Interviewer: The starting design is an antibody Fv against a DUF3892 domain-containing protein from a Betaproteobacteria bacterium.

The target sequence is: MSARRIKAVRTRRLKGNEEVTHLGEGPGSGYRWLSVREVIRAIEAGERFYIEAGSESLLLSVQKASDGRKSLAVGFEPSAELLLTLPRDPG

The starting design is: VH: EVKLEESGGGLVQPGGSMKLSCVASRFDSDLFNFNWVRQSPEKGLEWVAQILSKAHNYATHYAESVKGRFTISRDDSKSSVYLQMNNLRAEDTGIYYCTGNQFLNWGQGTLVTVSA VL: DIVMTQAAPSVPVTPGESVSISCRSSKSLLNPNYGNLLYWFLQRPGQSPQLLIYRASKRLSGVPDRFSGSGSGTAFTLRISRVEAEDVGVYYCMQRLETPYTFGAGTKLELK

How does the antibody sit?

Designer: Every structure and outcome here comes from computation, so the verdicts reflect predicted interfaces and not measured affinities. H: and L: mark the antibody's heavy and light chains, target residues have no prefix, and numbering is sequential along each chain.

Target F76 is surrounded by H:Q102, H:L104, L:L51, L:Y54 and L:L60. The light chain forms salt bridges from L:R55 to E77, L:K58 to E81 and L:R96 to E56, while L:Y34 rests against A53, L82 and T85. On the heavy side, H:N33 and H:H56 hydrogen-bond to the S55 backbone, H:L31 lies across Y50, S57 and L59, and H:D28 pairs with R48.

Interviewer: Call the best design so far the baseline. What does L:L60→V do?

Designer: This CDR-L2 leucine touches F76, in a target loop. Predicted binding is weaker with valine, so leucine stays. The variant cannot be placed reliably, but a shorter side chain may fail to reach the ring.

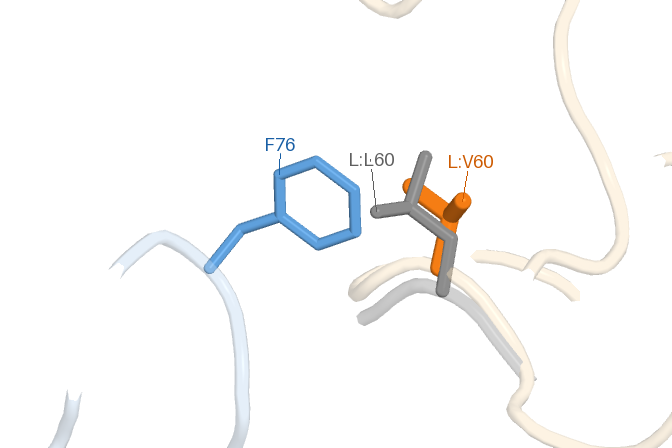
L:L60→V near F76, overlaid on the baseline pose, with the old side chain gray, the new one orange and the target blue. Each close-up shows one of several predicted models, with close polar atoms joined by dashes; the text counts only contacts that most of the models share.

Interviewer: And H:L104→K, in CDR-H3?

Designer: That leucine also lies against F76. The swap is expected to enhance affinity, and it enters the baseline. Lysine still meets F76, plausibly through its hydrocarbon stem while its charged tip stays in water. Elsewhere, the H:F27 backbone gains a hydrogen bond to R48 and L:L51 leaves F76, so the benefit may not be purely local.

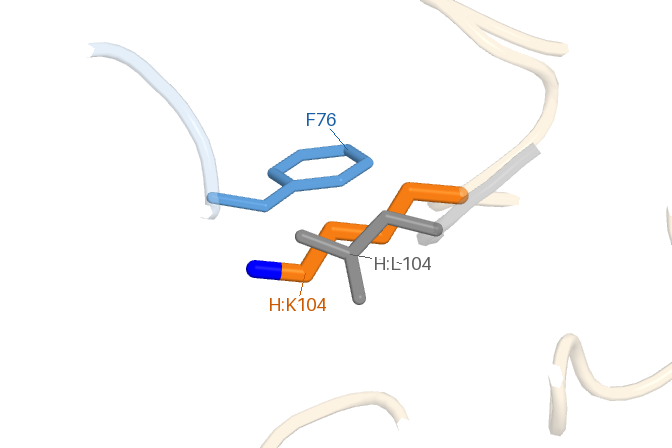
H:L104→K beside target F76.

Interviewer: What about H:D30→Y?

Designer: In the current baseline, this CDR-H1 aspartate forms a salt bridge with R48. Tyrosine is disfavored by the calculation. Its ring reaches S2, A3 and Y50, and H:D28 takes over the pairing with R48, but H:F27 loses its hold there. The added surface apparently does not repay the disturbance around the arginine.

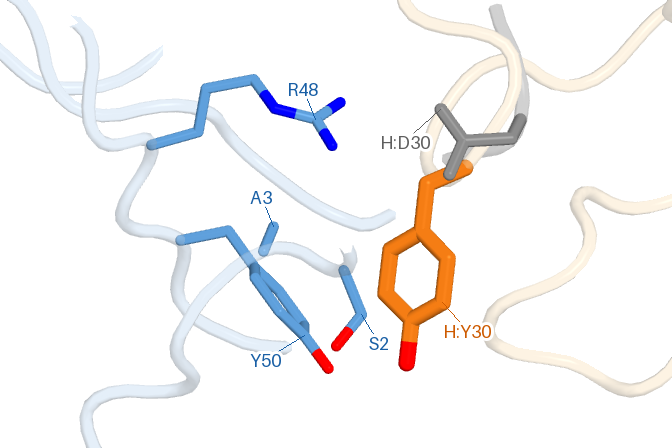
H:D30→Y with target S2, A3, R48 and Y50.

Interviewer: How does its neighbor respond to H:L31→D?

Designer: The leucine now sits against A3 and Y50. Predicted affinity decreases sharply, and no dependable pose emerges. Aspartate probably puts a charge where nonpolar packing is needed, paying to shed water with no partner in return.

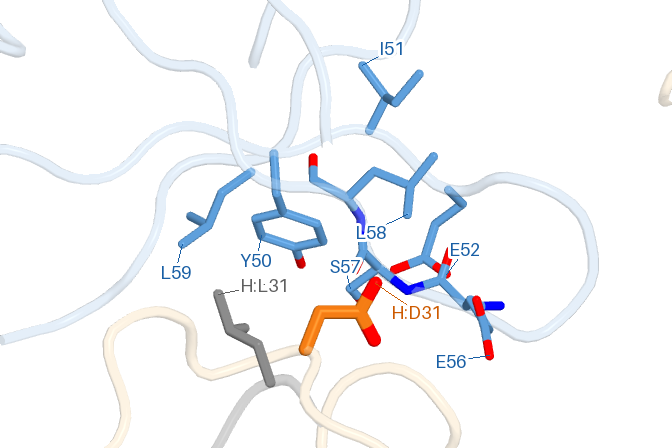
H:L31→D overlaid on the baseline pose, near target Y50, E52, S57 and L59.

Interviewer: What happens with H:A55→H, in CDR-H2?

Designer: The alanine only grazes Y50 and E52. Histidine is expected to reduce affinity. It settles against Y50, but H:H56 stops packing against E52 and H:F27 lets go of R48. The bulky ring may be gaining its contact at its neighbors' expense.

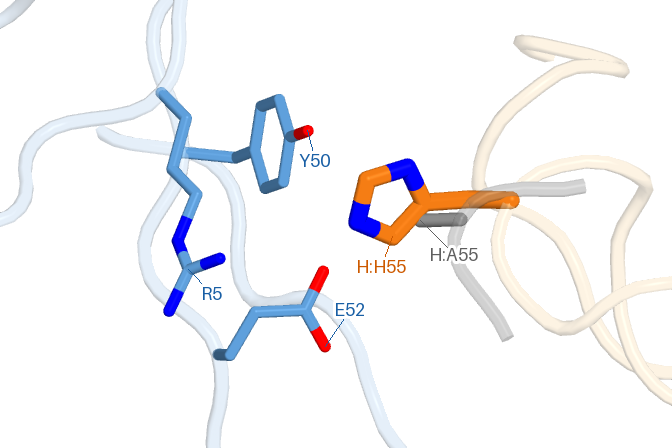
H:A55→H with target R5, Y50 and E52.

Interviewer: And L:Y54→R?

Designer: Although it belongs to the framework, this tyrosine lies against F76 and E77. Predicted binding is much weaker with arginine, and the pose is too uncertain to read. A positive charge near E77 sounds reasonable, but the loop seems to depend on the shape and packing of the tyrosine ring.

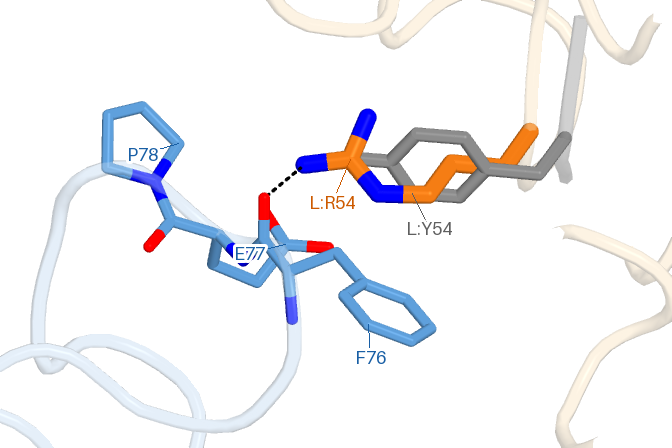
L:Y54→R beside target F76, E77 and P78.

Interviewer: What does the calculation make of L:R96→K?

Designer: This CDR-L3 arginine both leans on E56 and forms a salt bridge with it. Predicted affinity is essentially unchanged, and the baseline keeps arginine. Lysine preserves the bridge without the packing, which suggests that charge is what matters here.

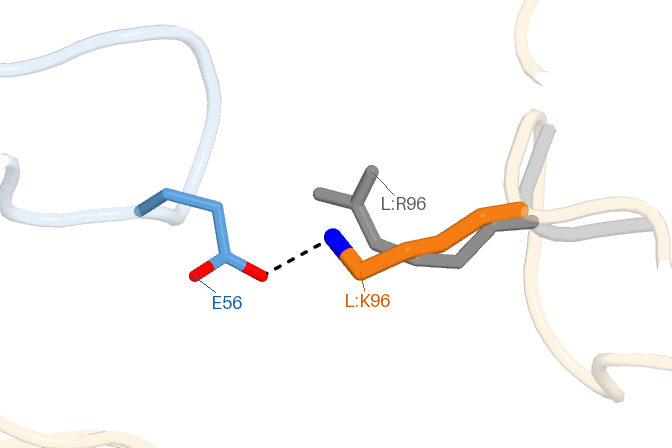
L:R96→K next to target E56.

Interviewer: How about H:Q102→M?

Designer: The glutamine, in CDR-H3, touches E56 and F76. Methionine is strongly disfavored by the calculation. There is no trustworthy pose to explain why, though the site may need a polar amide even with an aromatic ring next door.

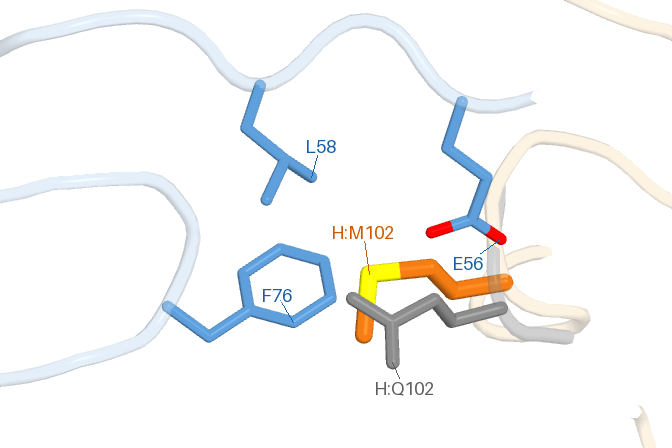
H:Q102→M among target E56, L58 and F76.

Interviewer: Back in CDR-H1, what does H:D28→T do?

Designer: In this baseline the aspartate rests on L59, without its original bridge to R48. Predicted affinity increases, and threonine is carried forward. It keeps the L59 contact, and an uncharged side chain with a methyl group probably suits that leucine better. Elsewhere, L:Y54 gains a hydrogen bond to E77, while L:Y34 slips off L82.

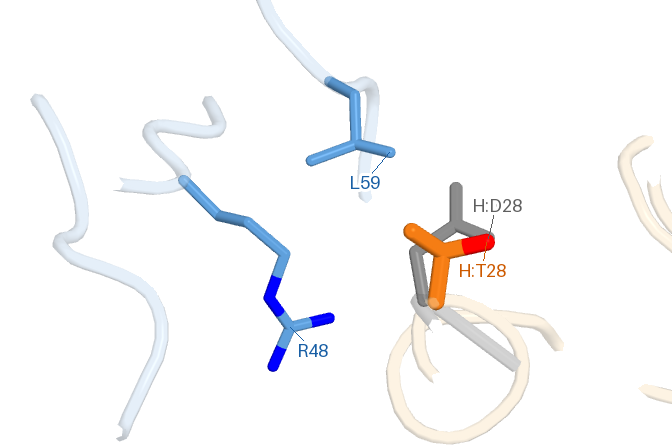
H:D28→T with target R48 and L59.

Interviewer: And L:Y34→E, in CDR-L1?

Designer: The tyrosine covers A53 and hydrogen-bonds to the G54 backbone. This swap is expected to reduce affinity. Glutamate finds no lasting contact with the target, presumably because it lacks the ring's reach and flat surface, and its charge is a poor match for this acidic face.

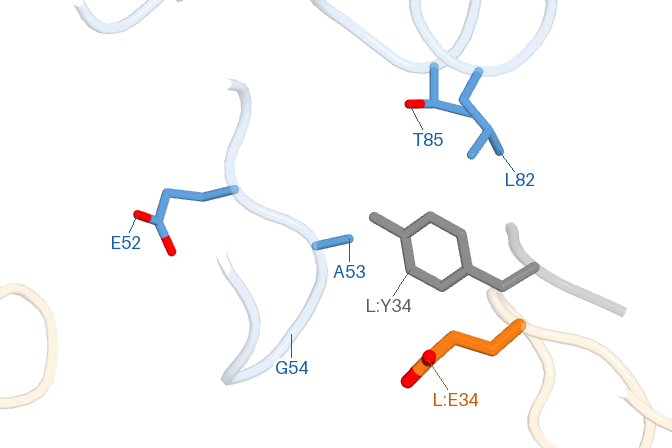
L:Y34→E near target E52, A53, G54, L82 and T85.

Interviewer: What follows from H:N33→I?

Designer: This CDR-H1 asparagine hydrogen-bonds to E56 and the S55 backbone. Predicted affinity decreases steeply, leaving no convincing placement for the antibody. Isoleucine's side chain can make neither bond, so it would likely leave polar target groups covered and unpaired.

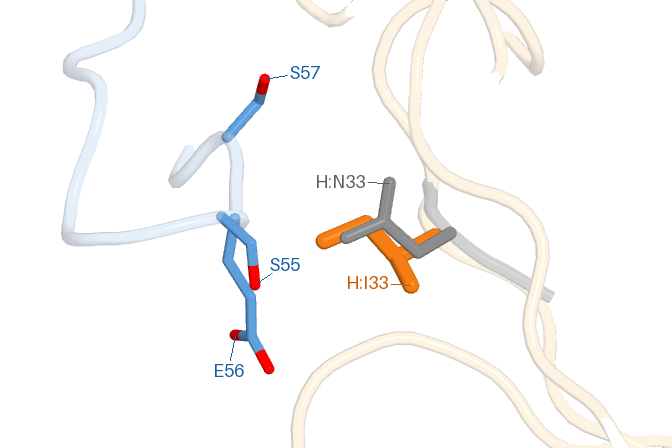
H:N33→I beside target S55, E56 and S57.

Interviewer: How does H:D30→E compare with the baseline?

Designer: The aspartate is still paired with R48. With glutamate, predicted binding is far weaker, even though the salt bridge survives. H:N33 loses its bond to E56 and H:N101 leaves F76, but new backbone hydrogen bonds appear, so the contacts do not explain the size of the drop. The extra length may shift the loop.

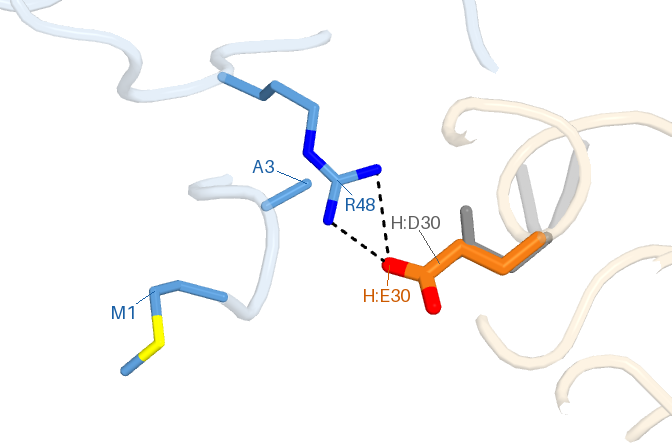
H:D30→E with target M1, A3 and R48.

Interviewer: What about the combination H:D30→Q + L:N33→S + L:Y54→W?

Designer: H:D30 has its bridge to R48, and L:N33 just brushes T85. L:Y54 lies against F76 and E77, hydrogen-bonding to E77 and the F76 backbone. The variant is disfavored by the calculation. Glutamine gives up the bridge and merely skims M1, serine remains marginal at T85, and tryptophan spreads over L58, F76, E77 and L82 without tyrosine's hydrogen bonds. L:K58 also loses a bridge to E77. Lost polar contacts may outweigh the broader packing, but no single swap can be blamed.

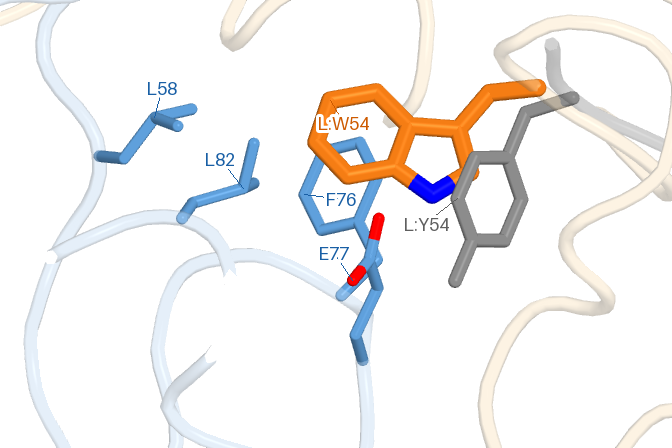
L:Y54→W among target L58, F76, E77 and L82.

Interviewer: And H:A55→H + L:L60→V + L:R96→K?

Designer: Beforehand, the alanine lightly touches E52, the leucine meets F76 and the arginine pairs with E56. Together, these swaps are expected to reduce affinity. Histidine hydrogen-bonds to R5 and contacts E52, and lysine keeps the E56 bridge, but valine has no consistent target contact. This fits the single variants, in which histidine and valine are each disfavored, though their shares here cannot be separated.

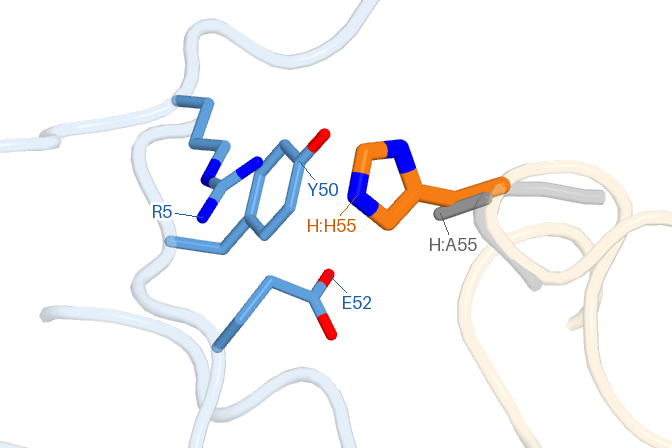
H:A55→H in the combined variant, with target R5, Y50 and E52.

Interviewer: What about H:A55→N + L:N33→K + L:R96→K?

Designer: The alanine and the CDR-L1 asparagine make only glancing contact, with E52 and T85 respectively, and the arginine bridges to E56. Predicted binding is stronger, and all three swaps join the baseline. H:N55 hydrogen-bonds to Y50 and S57, L:K33 rests on T85 in the target's helix, and L:K96 holds the bridge. H:N101 also gains a bond to the S57 backbone, while H:N33 loses its bond to E56. Engaging two marginal positions plausibly helps, but the credit belongs to the set.

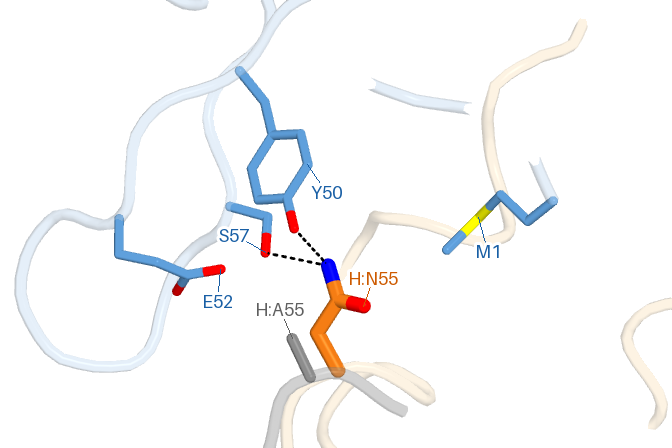
H:A55→N with target M1, Y50, E52 and S57.

Interviewer: Which design comes out best overall?

Designer: The one carrying H:D28→T + H:A55→N + H:L104→K + L:N33→K + L:R96→K. Its predicted binding is much stronger than the starting design's, with moderate confidence in the modelled interface.

Its sequence is: VH: EVKLEESGGGLVQPGGSMKLSCVASRFTSDLFNFNWVRQSPEKGLEWVAQILSKNHNYATHYAESVKGRFTISRDDSKSSVYLQMNNLRAEDTGIYYCTGNQFKNWGQGTLVTVSA VL: DIVMTQAAPSVPVTPGESVSISCRSSKSLLNPKYGNLLYWFLQRPGQSPQLLIYRASKRLSGVPDRFSGSGSGTAFTLRISRVEAEDVGVYYCMQKLETPYTFGAGTKLELK

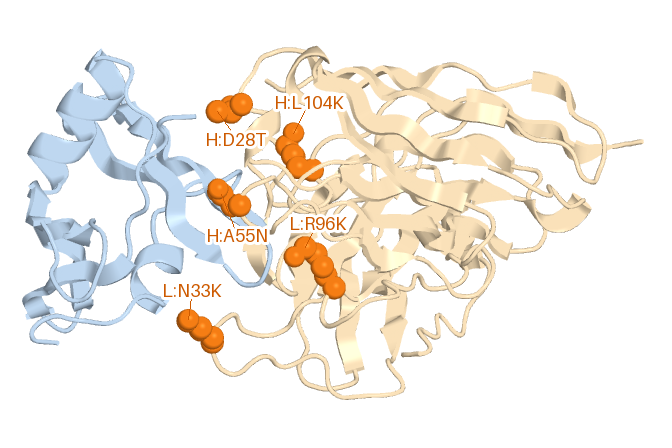
The whole final complex, with the target pale blue, the binder pale orange and the side chains that differ from the start as orange spheres.

Interviewer: So what does this target want from a binder?

Designer: Around F76 and E77, the predictions favor tyrosine at L:54, glutamine at H:102, lysine at H:104 and leucine over valine at L:60. The acidic E56, E77 and E81 are met by positive side chains at L:96, L:55 and L:58, with either arginine or lysine serving at L:96. The loop around G54 and S55 suits the hydrogen bonding of tyrosine at L:34 and asparagine at H:33.

Near R48 and L59, the favored residues are threonine at H:28, aspartate at H:30 and leucine at H:31. Asparagine at H:55 and lysine at L:33 are supported only as part of their combination.

The predictions argue against acids at H:31 or L:34, nonpolar replacements for the amides at H:33 and H:102, arginine at L:54 and histidine at H:55. They also disfavor longer side chains at H:30, even one that keeps the salt bridge.